Single replacements in a nanobody modelled against a dehydratase

The target was 3-hydroxyacyl-ACP dehydratase from Lactobacillus.

Target sequence: MELNSVQIQAITDYDTPLSFLDKVIQLDETQIQAIANITMGEGFFQGHFPGNPVMPGVLTIQSMVQAAEVYCHEQGIPVPTLSQLKKARFKKMITPGNQLKIILKQTNLEKNKIEFSGEALVNDEIACSANLSFLLND

Starting nanobody, numbered sequentially rather than by an antibody scheme: DVQLVESGGGLVQPGGSLRLSCAASESILSVYNMAWYRQGPGEQRELVAVIKSSGRTNYADSVKGRFTISRDNAKNMVYLLMSNLRPEDTAVYYCNRGRFAPWGQGTQVTVSS

This is the structural model for those sequences.
Amino acid sequence: MELNSVQIQAITDYDTPLSFLDKVIQLDETQIQAIANITMGEGFFQGHFPGNPVMPGVLTIQSMVQAAEVYCHEQGIPVPTLSQLKKARFKKMITPGNQLKIILKQTNLEKNKIEFSGEALVNDEIACSANLSFLLND
Amino acid sequence: DVQLVESGGGLVQPGGSLRLSCAASESILSVYNMAWYRQGPGEQRELVAVIKSSGRTNYADSVKGRFTISRDNAKNMVYLLMSNLRPEDTAVYYCNRGRFAPWGQGTQVTVSS
């Protein structure tokens, strides 16, 4: 299943510039893969390193969070709230012009919790990895 | 399982109004984004409106300004208020919480003079 940016924004609760995903390229029962294109016009670059813009690591994690929100919606799972971030590794800088590929794989699903193994890739190389746990409110 | 039952469809004249209802079998609607979809004769199912768990809404361009999605979490209900209806709004309308979730039977809306 694929989703465009309009379909993603209809699902998630973010306005530009806080909506980071441009499309979903794969979504099935166990994983989601999404694309974020990193541009110079993103407001977060202008405040972080004005002469040498780099995407902050927390915003890379936020891209994974938005992918999890799309995944949970389409699976008919409650809207998730990030509760834990473990083993976060930031291996490469992410700069304007990069295409960020987000891959989340479901590693656990319980009544009140869902967990993912997450990666963000630039040019097919891992730039960020983390394990994410979400609370499922009821 | 959360079951969703659509109702409130019918025959209406152009320019008329109609309110669709979506009843949930359990009191958990507040934790989901809920949506209305429609499928016209020979057409693919299309997204009409979304109400997010936060209460924020989103509409397809073709219905913006004419349709209003709302929810009543205490009654486990989602609504679609349709006004200024047009013949092209004729479709089976479905309520759902995600494309991989089970679909209900829908409710038929027919706009014809």

All structures and effects reported here were computed predictions, not measurements.

Trial 1. Asparagine was put in place of Gly98, a CDR3 residue that only grazed the target's His73 and Glu74. Within the binder, this change greatly decreased predicted affinity. The variant could not be placed reliably on the target, possibly because the loop needed glycine's small size or backbone flexibility.

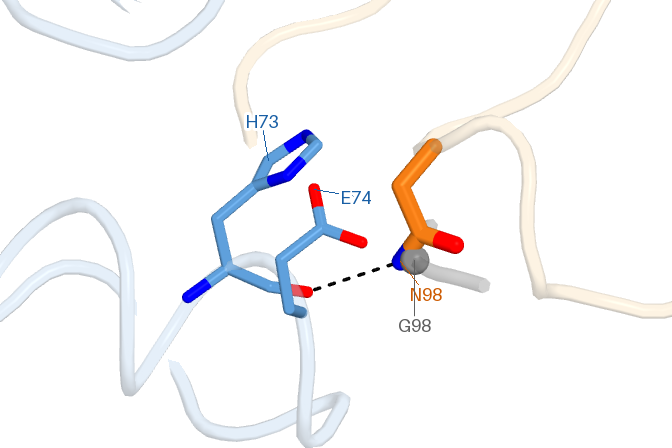
Asparagine in place of Gly98 near the target's His73 and Glu74, with the old side chain gray, the new one orange and target residues blue. The close-ups each come from a single predicted structure, whose polar contacts are dashed; the description keeps to bonds found in a majority of the models.

Trial 2. Leucine was tried in place of the same Gly98, beside the target's His73 and Glu74. Predicted binding deteriorated sharply versus the template, the best design so far. No dependable complex emerged, and similar results for a polar and a nonpolar side chain suggested a problem of shape rather than polarity.

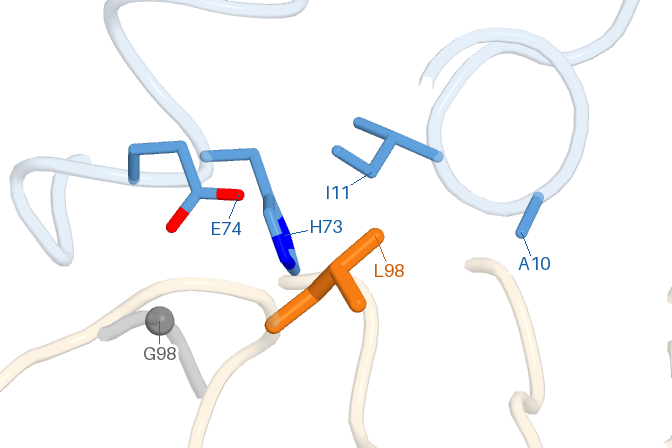
Leucine in place of Gly98, overlaid on the template's pose, with the target's Ala10, Ile11, His73 and Glu74.

Trial 3. Histidine was put in place of Asn33 in CDR1, which hydrogen-bonded to the backbone of the target's Ile11. This helped predicted binding, and the variant became the template. His33 kept that bond, formed another with the target's Glu69 and rested against its His73 and Val79. The imidazole ring probably suited this partly polar site by offering both a packing surface and hydrogen-bonding nitrogens.

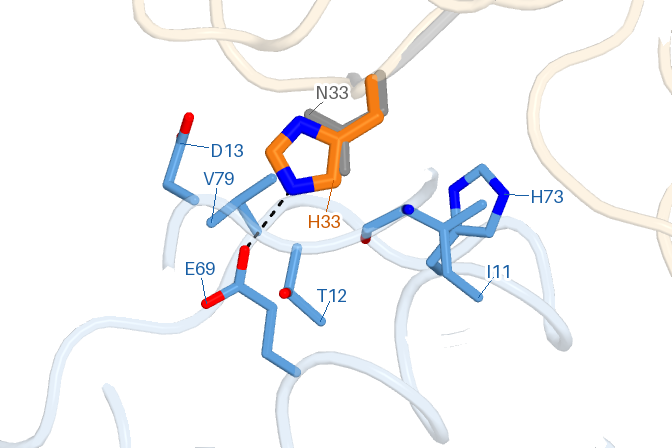
Histidine in place of Asn33, with the target's Ile11, Glu69, His73 and Val79.

Trial 4. Histidine was introduced in place of Gly98, still in light contact with the target's His73 and Glu74. Predicted affinity worsened greatly. The binding arrangement was uncertain, consistent with a position that had little room for a side chain.

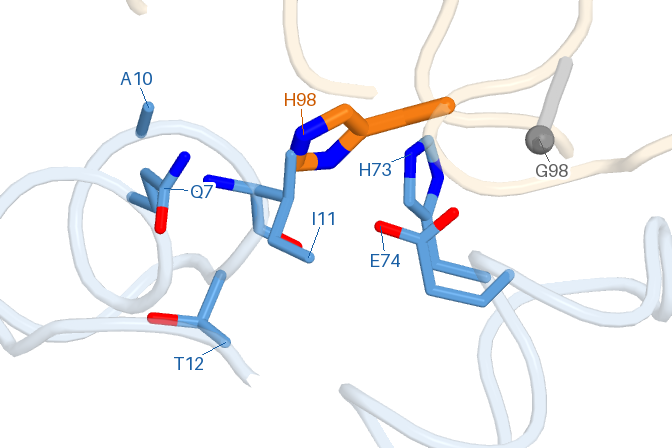
Histidine in place of Gly98, overlaid on the template's pose, with the target's Ala10, Ile11, His73 and Glu74.

Trial 5. Lysine was put in place of Arg99 in CDR3. The arginine lay against the target's Met1 and Glu74, holding the latter through a salt bridge and backbone hydrogen bonds. According to the structural model, the replacement greatly decreased binding. Lys99 still touched both residues and bonded to Glu74 through its own backbone, but the salt bridge and the bond between the two backbones were lost. Positive charge alone was apparently insufficient without arginine's reach and broad guanidinium group.

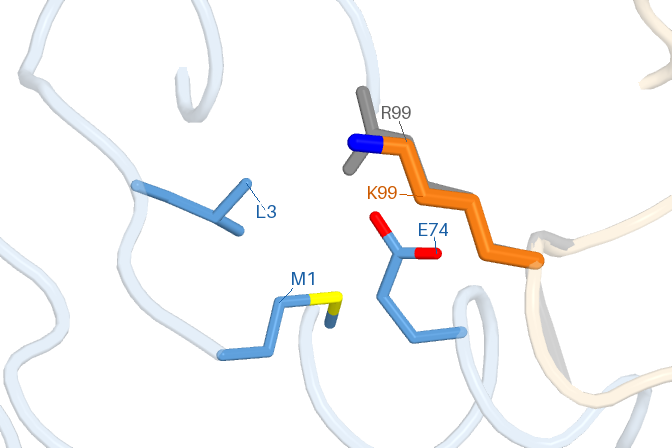
Lysine in place of Arg99, with the target's Met1, Leu3 and Glu74.

Trial 6. Leucine was put in place of Phe100 in CDR3, which contacted the target's Met1, Leu27, Asp28, Glu74 and Gln75 and shared a backbone hydrogen bond with Glu74. The change increased predicted affinity and was carried forward. Leu100 kept the backbone bond and the contacts with Met1, Glu74 and Gln75, but no longer reached Leu27 or Asp28 in this model. The contacts did not explain the gain, although a smaller hydrophobic side chain may have fitted more easily.

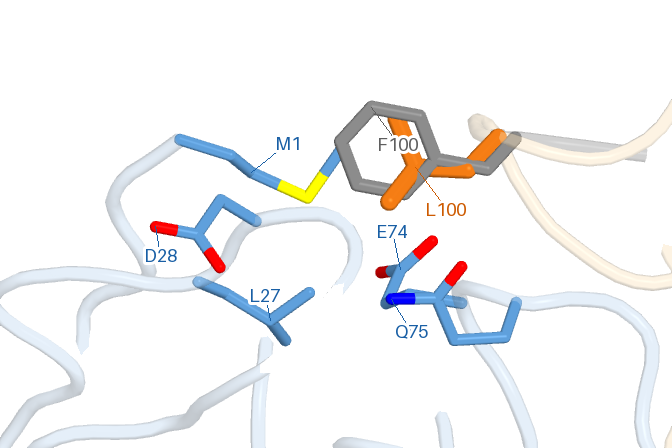
Leucine in place of Phe100, with the target's Met1, Leu27, Asp28, Glu74 and Gln75.

Trial 7. Glutamine was put in place of Lys52 in CDR2, which hydrogen-bonded to the backbone of the target's Gln9 and Thr12 and lay against Thr12 and Asp13. Predicted binding fell far below that of the template. The variant had no well-defined position on the target. A neutral amide was probably a poor substitute for a charged amine among backbone carbonyls and next to an aspartate.

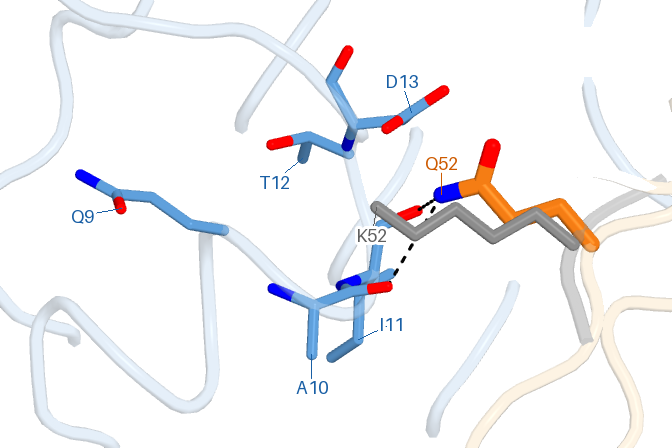
Glutamine in place of Lys52, with the target's Gln9 through Asp13.

Trial 8. Asparagine was tried in place of Lys52, the partner of the target's Gln9, Thr12 and Asp13. This badly hurt predicted binding. The model gave no trustworthy complex; like glutamine, asparagine lacked lysine's length and charge, and either could have mattered.

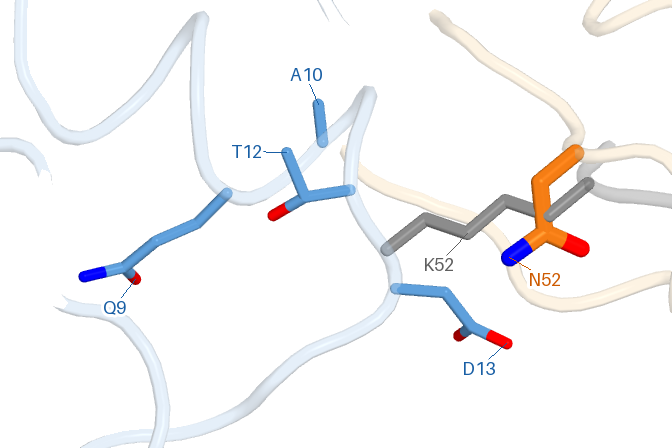
Asparagine in place of Lys52, with the target's Gln9, Ala10, Thr12 and Asp13.

Trial 9. Serine was put in place of Arg97 in CDR3, which rested on the target's Gly76 and hydrogen-bonded to its backbone. Predicted affinity was much worse. The binder's placement became uncertain, and serine was presumably too short to reach that backbone.

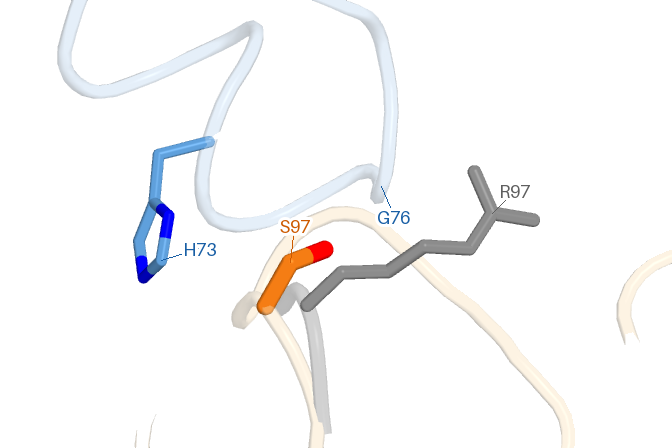
Serine in place of Arg97, overlaid on the template's pose, with the target's His73 and Gly76.

Trial 10. Leucine in place of Gly98 was tested on the template carrying His33 and Leu100, where the glycine brushed the target's His73, Glu74 and Gly76. According to the model, binding decreased greatly. No reliable arrangement was found, so the adopted replacements had apparently not eased the constraint on this part of the loop.

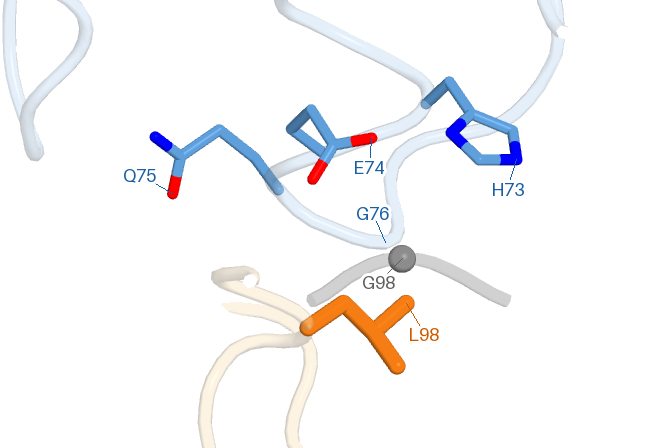
Leucine in place of Gly98, with the target's His73 through Gly76.

Trial 11. Tyrosine was put in place of His33, which hydrogen-bonded to the target's Glu69 and contacted its His73 and Val79. The change greatly decreased predicted affinity. Tyr33 lay against the target's Ile11, His73 and Val79 but made no bond to Glu69, while the binder's Lys52 gained a salt bridge with the target's Asp13. Neither the packing nor the new bridge appeared to compensate for histidine's well-placed polar ring.

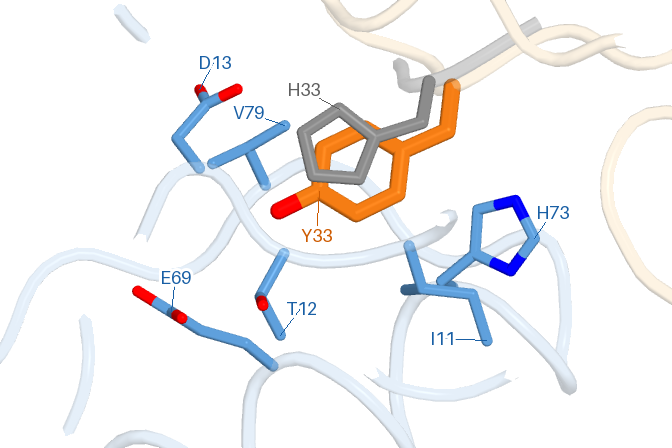
Tyrosine in place of His33, with the target's Ile11, Asp13, Glu69, His73 and Val79.

Trial 12. Leucine was put in place of Lys52, which bonded to the target's backbone at Gln9 and Thr12, beside Asp13. Predicted binding deteriorated steeply versus the template. The complex could not be modelled with confidence. Leucine's side chain could not donate hydrogen bonds, and together with the amide results this pointed to a need for a long, positively charged donor.

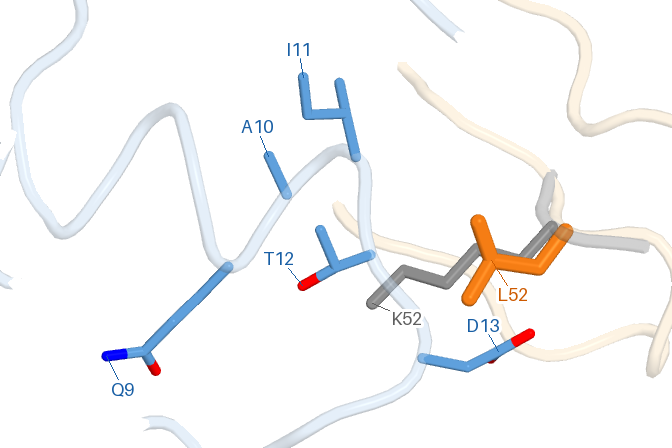
Leucine in place of Lys52, overlaid on the template's pose, with the target's Gln9 through Asp13.

Trial 13. Serine was put in place of Leu100, which touched the target's Met1, Glu74 and Gln75 and shared a backbone bond with Glu74. This hurt predicted binding severely, leaving no credible placement. Since serine could in principle make the same backbone bond, the likely deficit was the nonpolar bulk that both leucine and phenylalanine supplied.

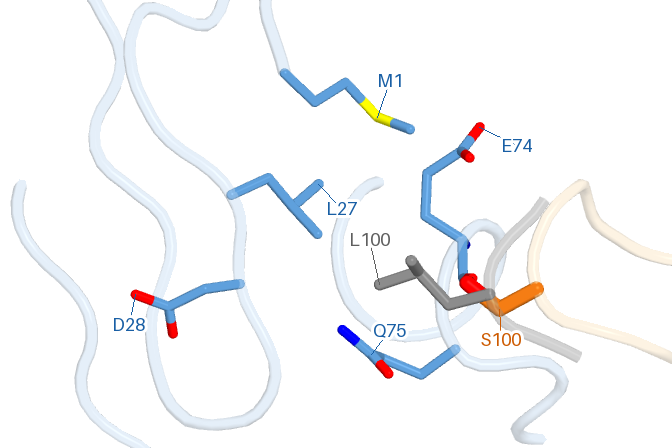
Serine in place of Leu100, with the target's Met1, Leu27, Asp28, Glu74 and Gln75.

Trial 14. Valine was put in place of Tyr32 in CDR1, whose ring lay along the target's Gly76, Ile77 and Pro78. Predicted affinity worsened, though less than in the earlier losses. Val32 only skimmed Ile77 and Pro78, and the binder's neighboring His33 lost its bond to the target's Glu69. The broad ring probably both covered this nonpolar loop and helped to position His33.

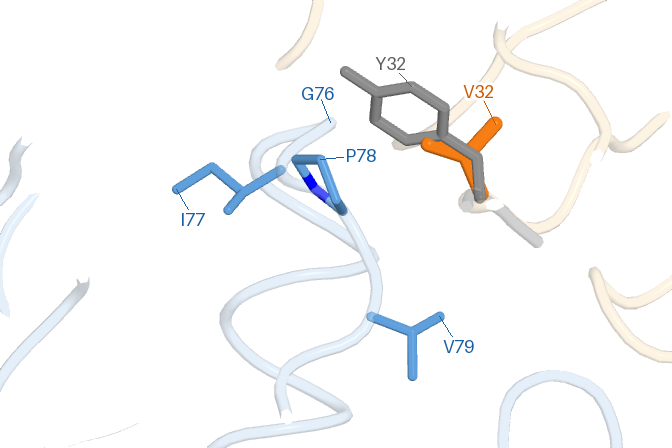
Valine in place of Tyr32, with the target's Gly76 through Val79.

Trial 15. Histidine was put in place of Arg99, which contacted the target's Met1 and held its Glu74 by a salt bridge and backbone bonds. The model indicated a large decrease in binding and gave no dependable complex. Shorter and mostly uncharged, histidine was unlikely to sustain a salt bridge that even lysine had lost.

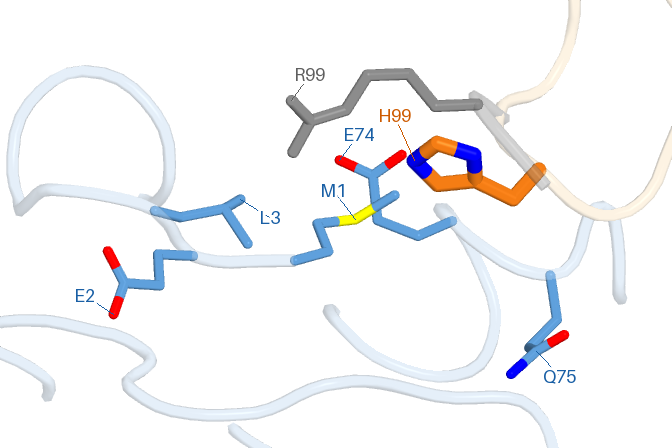
Histidine in place of Arg99, overlaid on the template's pose, with the target's Met1, Glu74 and Gln75.

Trial 16. Phenylalanine was put in place of Asn58 in CDR2, which touched the target's Ala10. The change increased predicted affinity and entered the template. Phe58 covered both Val6 and Ala10 on a target helix, and the binder's Lys52 also came into contact with Ala10. An aromatic ring probably matched this hydrophobic patch better than a small amide.

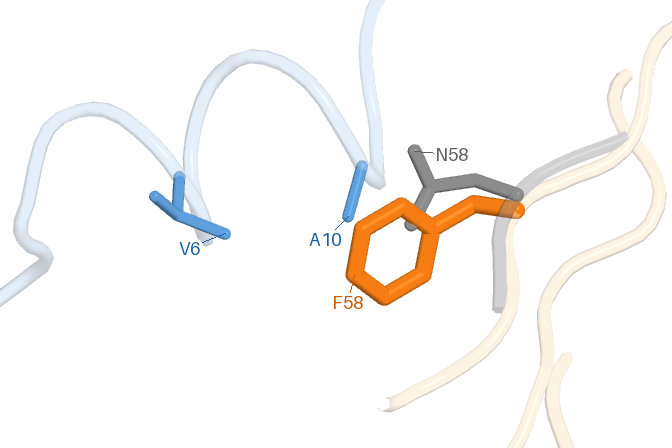
Phenylalanine in place of Asn58, with the target's Val6 and Ala10.

Trial 17. Methionine was put in place of His33, which hydrogen-bonded to the target's Glu69 and Ile11 backbone and nestled among Ile11, His73 and Val79. Predicted binding dropped far below the template's. Met33 retained only packing against Ile11, although the binder's Lys52 gained a salt bridge with the target's Asp13. As with tyrosine, the loss of histidine's hydrogen bonding was a likely cause.

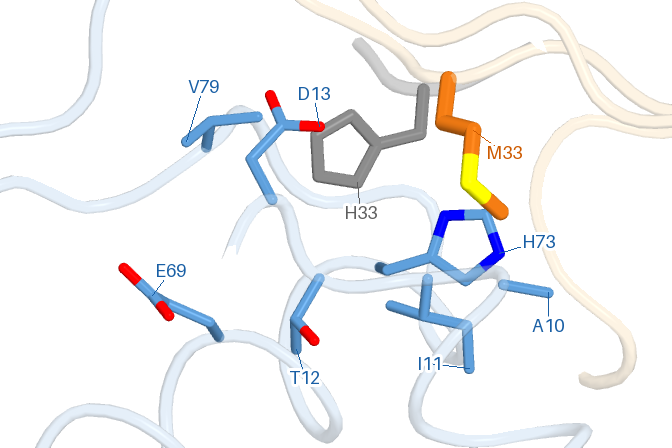
Methionine in place of His33, with the target's Ile11, Asp13, Glu69, His73 and Val79.

Trial 18. Serine in place of Arg97 was tested on the template carrying Phe58, where the arginine still lay against the target's Gly76 and bonded to its backbone. This greatly hurt predicted binding. The placement was again unreliable, suggesting that added packing in CDR2 could not make up for this CDR3 contact.

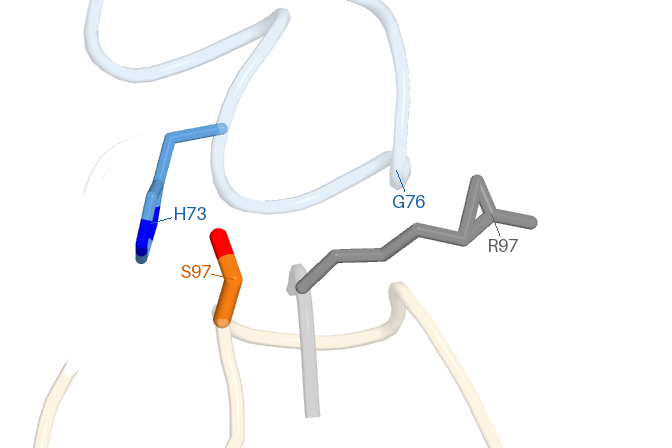
Serine in place of Arg97, with the target's His73 and Gly76.

The best design came from trial 16 and carried histidine in place of Asn33, phenylalanine in place of Asn58 and leucine in place of Phe100. Its predicted binding was far better than that of the starting nanobody, and its interface was modelled with moderate confidence.

Final sequence: DVQLVESGGGLVQPGGSLRLSCAASESILSVYHMAWYRQGPGEQRELVAVIKSSGRTFYADSVKGRFTISRDNAKNMVYLLMSNLRPEDTAVYYCNRGRLAPWGQGTQVTVSS

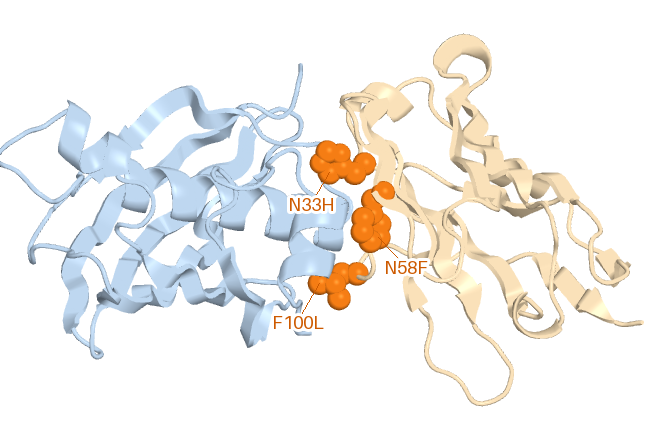
The final complex, with the target pale blue, the binder pale orange and the side chains that differ from the start shown as orange spheres.

The predictions favored a binder that engaged both the target's Val6 to Asp15 stretch and its Glu69 to Val79 region. On the former, they favored a long, positive lysine at binder position 52 for the exposed backbone and an aromatic ring at 58 over the target's Val6 and Ala10. Histidine at binder position 33 linked the two regions by bonding to Ile11 and Glu69. On the latter, the preferred binder residues were a broad ring at 32 along Gly76 to Pro78, arginine at 97 for the Gly76 backbone, glycine at 98, arginine at 99 for Glu74 and a medium-sized hydrophobic side chain at 100 near Met1. The binder's Val31, Val50, Ser54 and Arg56 also made contacts, the last through salt bridges with the target's Asp13 and Asp15, but were not varied.

The predictions argued against adding a side chain at binder position 98, shortening or neutralizing Lys52, Arg97 or Arg99, trading the hydrogen bonds of His33 for packing alone, or removing most of the bulk at 32 or 100.